Researcher: The site on this NUDIX domain-containing protein from Actinomycetes mixes acidic side chains with aromatic and aliphatic ones. How does a nanobody cover the oily surfaces without stranding the charges away from water?

The target sequence is: MSTPHRPSARVLLVDEQDRLLLFLDGLKEKFWLTPGGGIDPGETVEEAALRELREETGLIVAPDSLGAVVATTSGYYLADWDGVIRSATDTYFFVRTAHFTPDTSGFTDYERETVQEHRWWTPAEIADAPPSVVPWGLAGLLPGLLAGRMPAAPVALPWHHPGVTP

The starting nanobody is: QVQLVETGGGLVQPGGSLRLSCTASGFTFSDSDMHWVRQAPGKGLEWLSGIDGDSGEAFYADSVKGRFTISRDNAKNTLYLQMNSLQPDDTAVYFCAKRVDTSHHPGFNYWGQGTQVTVSS

Here is the predicted structure of the unmutated complex.
Amino acid sequence: MSTPHRPSARVLLVDEQDRLLLFLDGLKEKFWLTPGGGIDPGETVEEAALRELREETGLIVAPDSLGAVVATTSGYYLADWDGVIRSATDTYFFVRTAHFTPDTSGFTDYERETVQEHRWWTPAEIADAPPSVVPWGLAGLLPGLLAGRMPAAPVALPWHHPGVTP
Amino acid sequence: QVQLVETGGGLVQPGGSLRLSCTASGFTFSDSDMHWVRQAPGKGLEWLSGIDGDSGEAFYADSVKGRFTISRDNAKNTLYLQMNSLQPDDTAVYFCAKRVDTSHHPGFNYWGQGTQVTVSS
């Protein structure tokens, strides 16, 4: 029997000063995460990326502006205490925007509880980012994207914890 | 900061026993649900067992029920897996795991480096 799979769409969103938007999320252990989330039934990965940007930041991006997938990362995770192991694939788009303050009015009650803040991170900060910044491998990926060098195929990035890959 | 270290793996003959330990640091162990998972060569991850932080209630996958026992010692920040009646298809790397809750990204877990268990004559 195959492991249940959870696909997600995420966006590397940068402003005109090349700063990357991340949200600090978690109650006890906290991580800096891109805008994004799970793909809903019947939704394409592109549709999910656009929806998540609108819901989590208020930003409306034209579908044609989303571009090609720039990176993926895949791994296993323990979904709940009863031992449901899932595989996951995070699919990353790269989007430029004018600087703005994210509109988080679309957060669920749970997101309001766990999301502590947002920050626009400079390229230098990303280059030295701690392991709590996800995706891992972003320091190696982002300079090329900022220079306008899009990868020929999506770059496979490390999963955000040690262990095994699917 | 969060660190999980598994020990106790090794080579054992079929029918034998091993006890695995997982030493935890960097979080409040007594509040945390803890789990054992394994990965056999060329296969995906398999959940084996979990133990609730509050109640100490233990749960098992059908594949190991009756042979494996999960336990914890909160004073020592240590999780255990007693493995009895081991068979060759129990050969795997064994990991302990702690689940982390976030709202933006499911699947944050902390895992140890794993410890190898080899069941062979």

Modeller: Every structure and binding effect here is a computer prediction, not a measurement. Numbering runs sequentially along each chain, with no antibody scheme. The binder's CDR3 makes most of the contacts, reaching target Asp25, Phe31, Leu33 and Leu78, while its framework residues Leu45 and Trp47 rest against target Tyr76 and Ile85. Each mutant is compared with the baseline, the best design so far.

Researcher: What do Thr102Val and His104Leu do together in CDR3?

Modeller: This mutant is expected to be a stronger binder and becomes the baseline. Val102 lies against target Asp25, as threonine does. Leu104 keeps the backbone hydrogen bonds to target Arg10 and Asp25, but trades contact with Leu33, Glu56 and Phe107 for Phe23 and Val115. Side-chain hydrogen bonds from binder His104 and Ser103 to Asp25 disappear. Nonpolar packing may outweigh those losses, though this pair alone cannot assign the credit.

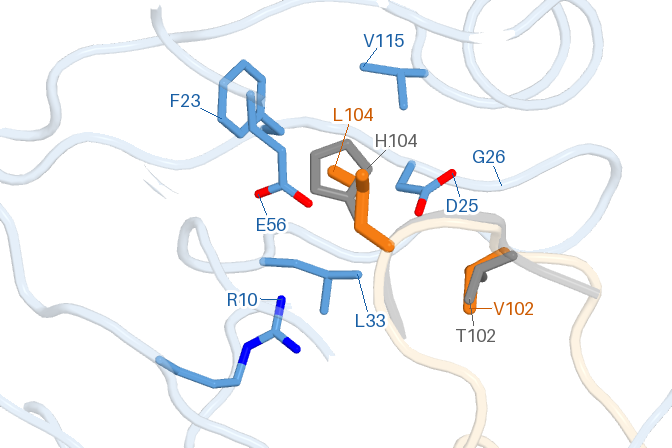
His104Leu and Thr102Val, with old side chains gray, new ones orange, and target residues including Phe23, Asp25 and Val115 blue. Each close-up shows one of several predicted models, with close polar atoms joined by dashes; the discussion ignores those that don't recur across predictions.

Researcher: What about Arg99Lys, also in CDR3?

Modeller: Predicted binding is about the same, so the baseline stays. Arginine touches target Leu78 and forms a salt bridge with Asp80, whereas lysine only grazes Leu78 and Ala79. That bridge seems to contribute little overall.

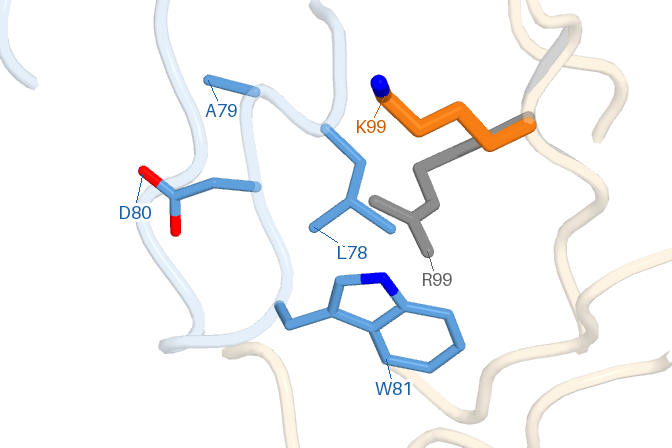
Arg99Lys beside target Leu78, Ala79, Asp80 and Trp81.

Researcher: And the CDR3 pair Lys98Asn and Leu104Trp?

Modeller: A weaker binder is expected, and neither mutation is kept. Asn98 loses lysine's salt bridge to target Glu29, and binder Arg99 loses its bridge too. Trp104 reaches target Phe107 and hydrogen-bonds to Glu111, while binder Ser103 regains its bond to Asp25. The cost could come from the missing charge, the bulky ring or both.

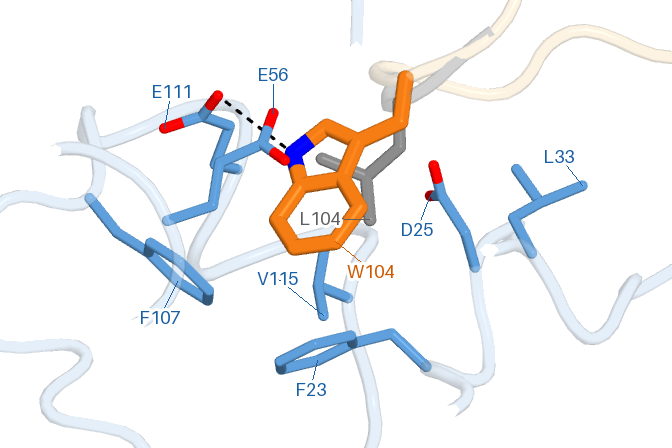
Leu104Trp among target Phe23, Glu56, Phe107, Glu111 and Val115.

Researcher: How does Ser32Arg in CDR1 fare with Arg99Leu?

Modeller: It is expected to be a comparable binder, leaving the baseline unchanged. Where serine hardly reaches target Glu29, Arg32 forms a salt bridge, but it also approaches the positive target Lys28. Leu99 still touches Leu78 and Asp80 without a bridge. These effects may cancel, or each may be small.

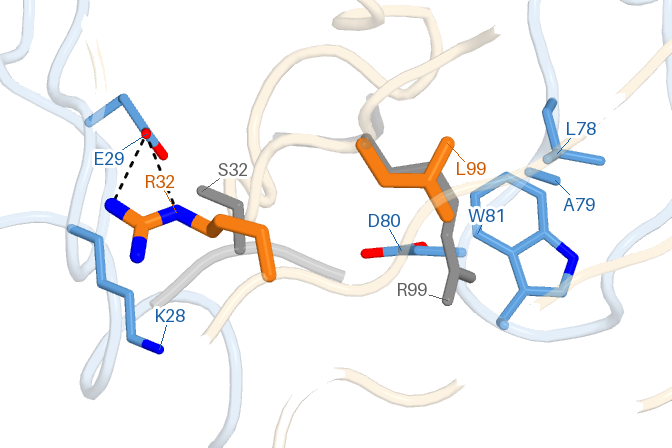
Ser32Arg and Arg99Leu with target Lys28, Glu29, Leu78 and Asp80.

Researcher: What happens with Phe108Gly in CDR3?

Modeller: That is expected to be a weaker binder and is set aside. Phenylalanine sits against target Phe31, Leu33, Val134 and His160, while glycine merely brushes His160 and His161. Binder His105 picks up Leu33, but removing the ring probably leaves this largely nonpolar patch underfilled.

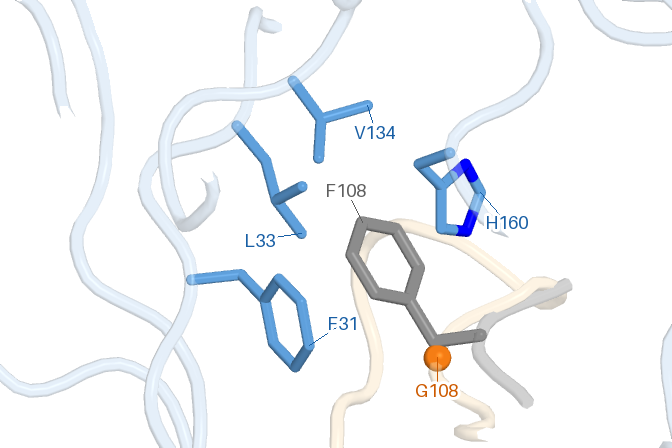
Phe108Gly with target Phe31, Leu33, Val134 and His160.

Researcher: And Phe108Met?

Modeller: Here a stronger binder is expected, and Met108 joins the baseline. It touches the same target residues as phenylalanine, so its flexible chain may simply fit them better. In CDR1, binder Phe27 also gains contact with target Glu29, and Asp31 a salt bridge with target Lys28, which could contribute.

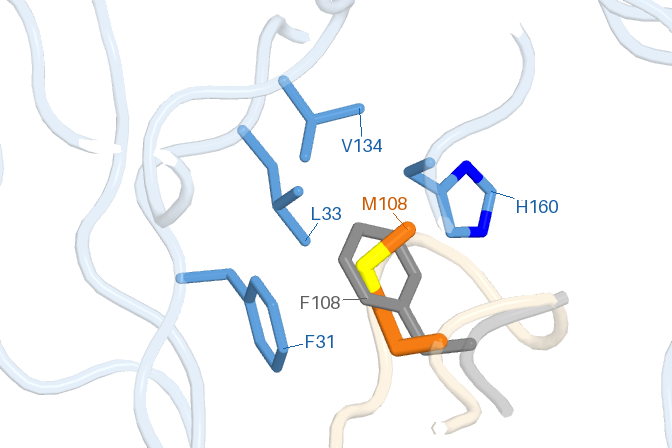
Phe108Met with target Phe31, Leu33, Val134 and His160.

Researcher: What comes of Asp33Ser in CDR1 with Leu104Arg?

Modeller: The mutant is expected to be a far weaker binder, so both are dropped. Ser33 touches target Trp81, where aspartate has no lasting contact. Arg104 gains a salt bridge to target Glu56 and a hydrogen bond to the Thr34 backbone, but comes close to Arg10. Repulsion and the cost of burying a charge may outweigh the new bonds, although the two mutations are not separated.

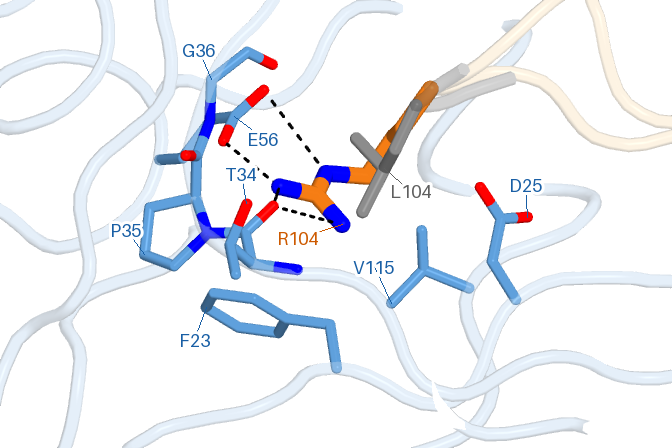
Leu104Arg among target Phe23, Asp25, Thr34, Glu56 and Val115.

Researcher: What about the binder's Tyr110Ile, at the end of CDR3?

Modeller: It is expected to be a far stronger binder and becomes the baseline. Both side chains touch target Glu29 and Phe31. Elsewhere, binder Phe95 gains target Pro162, while some packing is lost, including binder Leu45 on target Val164. A compact, branched side chain may sit more comfortably, but the contacts do not explain so large a gain.

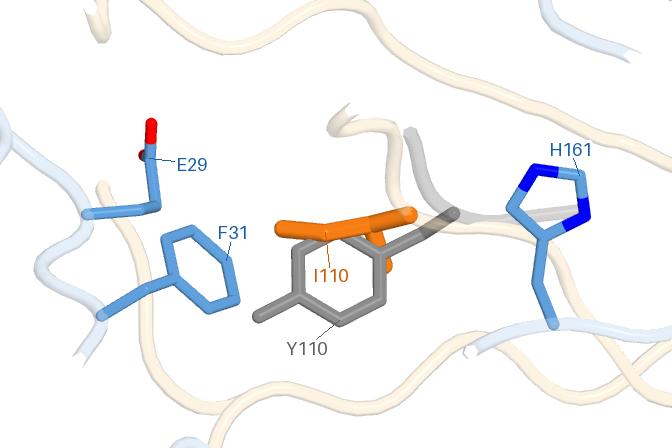
Binder Tyr110Ile beside target Glu29, Phe31 and His161.

Researcher: How does Arg99Trp do?

Modeller: The expectation is a weaker binder, so arginine stays. In this baseline it lies along target Leu78, Ala79 and Asp80. Tryptophan keeps Asp80 and hydrogen-bonds to the Ala79 backbone, but leaves Leu78, and binder Val100 loses target Glu29. Despite new hydrogen bonds elsewhere, the rigid ring may unsettle the loop.

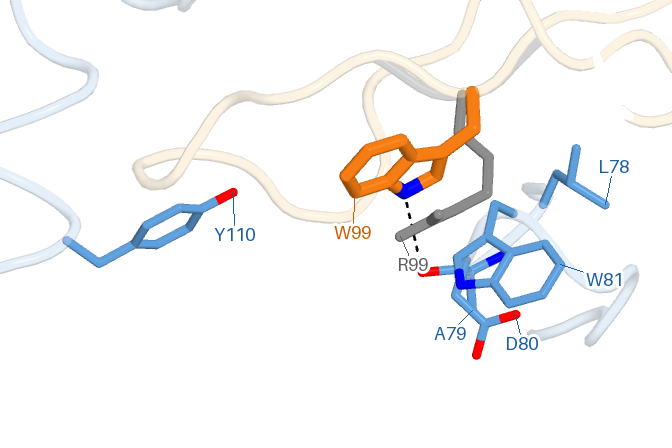
Arg99Trp near target Leu78, Ala79, Asp80 and Trp81.

Researcher: What does Leu104His do in this background?

Modeller: Restoring histidine is expected to give a far weaker binder, and leucine remains. The backbone bonds to target Arg10 and Asp25 persist, but packing against Phe23 and Asp25 gives way to Phe107. This mutation isolates leucine's value. Its moderate size and nonpolar character probably both matter, since tryptophan and arginine also reach Phe23 in mutants predicted to be weaker.

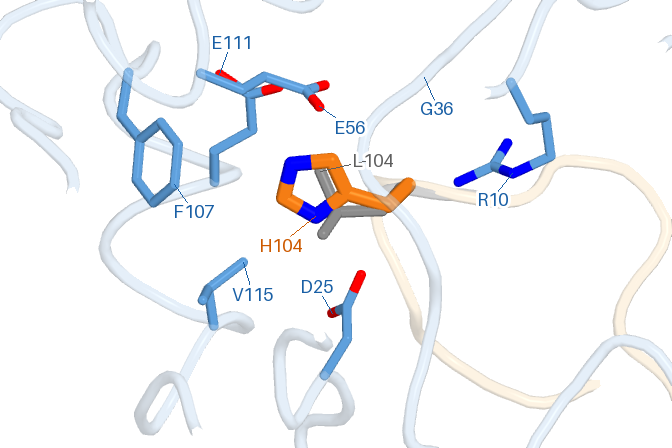
Leu104His among target Arg10, Asp25, Glu56, Phe107 and Val115.

Researcher: And Arg99Glu?

Modeller: This one is expected to be a weaker binder and is not kept. Glutamate retains target Leu78 but loses Ala79 and Asp80, plausibly because Asp80 repels another negative charge.

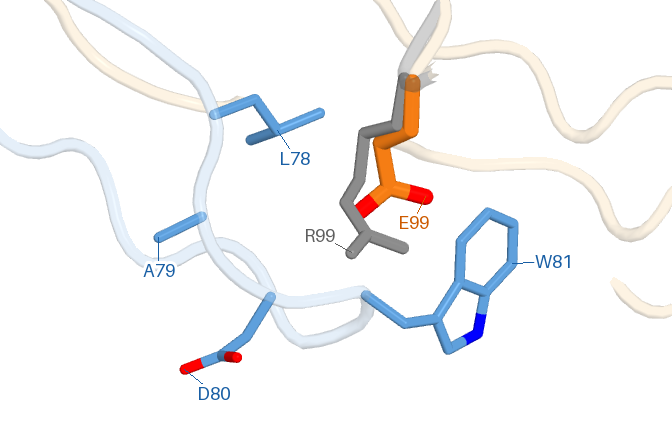
Arg99Glu beside target Leu78, Ala79, Asp80 and Trp81.

Researcher: What is the effect of Ser103Ile in CDR3?

Modeller: A weaker binder is expected, so serine stays. Both residues bond to target Asp25 through their backbone and touch Glu111. Isoleucine, however, replaces the hydrogen bond to target Thr114 with simple packing and loses the target's Tyr110. A small hydroxyl seems better suited to this polar spot.

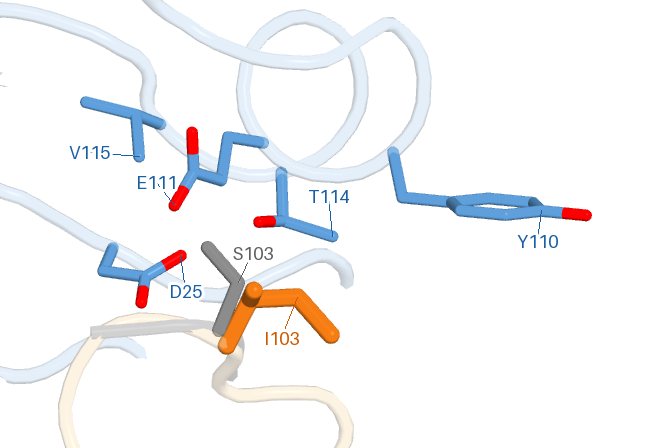
Ser103Ile with target Asp25, Tyr110, Glu111 and Thr114.

Researcher: And Pro106Leu, further along that loop?

Modeller: Expected binding is essentially unchanged, and the baseline keeps proline. Either residue rests on target Arg6, suggesting that proline's rigidity is not essential. Binder His105 loses target Trp159 here, as in several mutants predicted to be weaker, so that loss alone is unlikely to explain them.

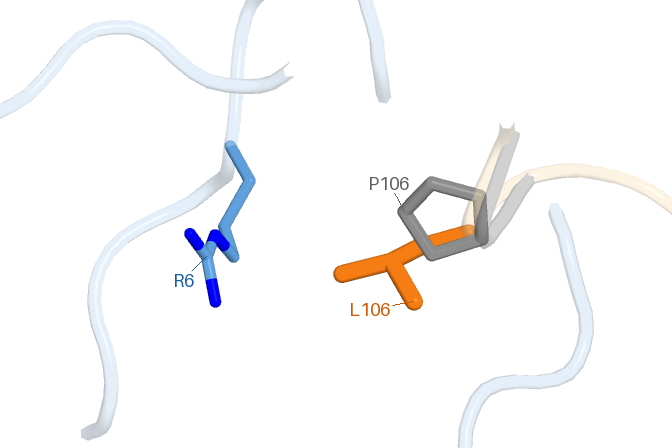
Pro106Leu beside target Arg6.

Researcher: How about Val100Met in CDR3?

Modeller: It is expected to be a far weaker binder and is discarded. Methionine touches target Glu29 and Phe31 just as valine does, but binder Ile110 loses Glu29 and binder Phe95 loses target Pro162. The longer chain may crowd its neighbours, though the contacts only partly account for the size of the drop.

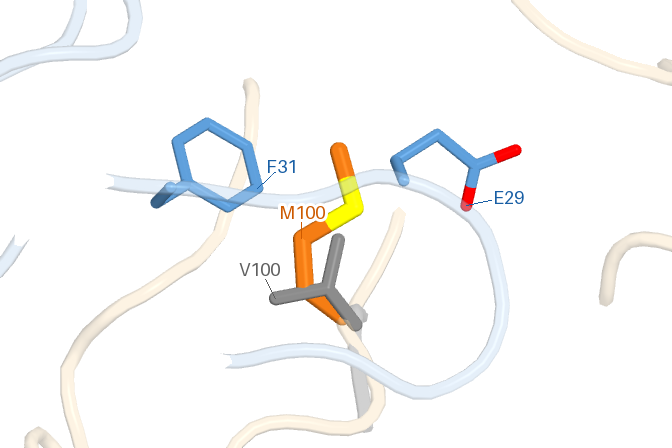
Val100Met against target Glu29 and Phe31.

Researcher: What does Asn109Leu do in CDR3?

Modeller: A far weaker binder is expected, so asparagine is retained. Leucine preserves packing with target Tyr77 and Leu78, but cannot make the amide's hydrogen bond to the Leu78 backbone. Other contacts shift, including loss of the bridge from binder Asp31 to target Lys28. With side chains so similar in size, the missing hydrogen bond is the likeliest cause.

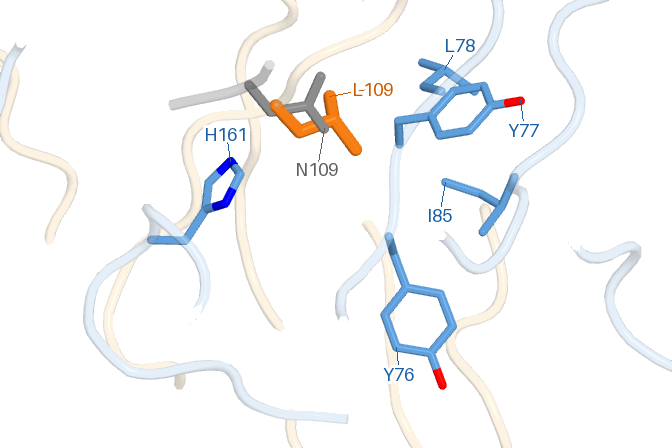
Asn109Leu among target Tyr76, Tyr77, Leu78, Ile85 and His161.

Researcher: Which design comes out best overall?

Modeller: The one carrying Thr102Val, His104Leu, Phe108Met and Tyr110Ile, which is expected to be a far stronger binder than the start and has a confidently predicted interface.

Its sequence is: QVQLVETGGGLVQPGGSLRLSCTASGFTFSDSDMHWVRQAPGKGLEWLSGIDGDSGEAFYADSVKGRFTISRDNAKNTLYLQMNSLQPDDTAVYFCAKRVDVSLHPGMNIWGQGTQVTVSS

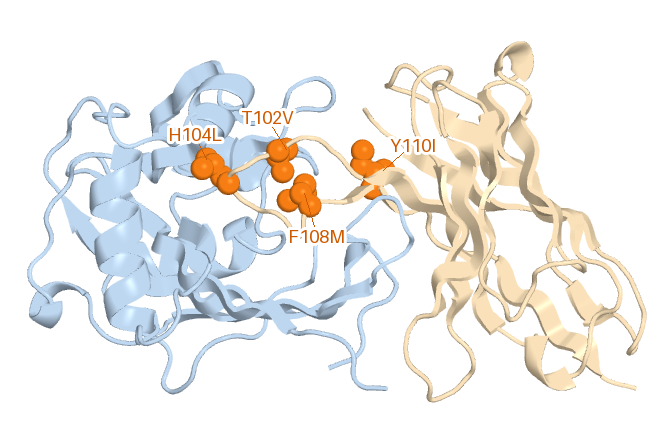
The whole final complex, with the target pale blue, the binder pale orange and side chains that differ from the start as orange spheres.

Researcher: So what does this target want from a binder?

Modeller: The predictions favor well-fitted nonpolar side chains in CDR3: leucine at 104 against target Phe23 and Val115, methionine at 108 against Phe31 and Val134, and valine at 100 with isoleucine at 110 against Glu29 and Phe31. They also favor small polar residues with specific partners, namely binder Ser103 for target Thr114 and binder Asn109 for the target's Leu78 backbone. Binder Val102 and the salt-bridging Lys98 are retained, but neither is examined alone.

Binder position 106 tolerates leucine, and 99 tolerates lysine but disfavors tryptophan and glutamate. The predictions argue against emptying 108, lengthening 100, removing the hydrogen-bonding groups at 103 and 109, or placing histidine at 104, and less certainly against tryptophan or arginine there. At this acidic site, they favor close fit and a few well-placed hydrogen bonds over added salt bridges.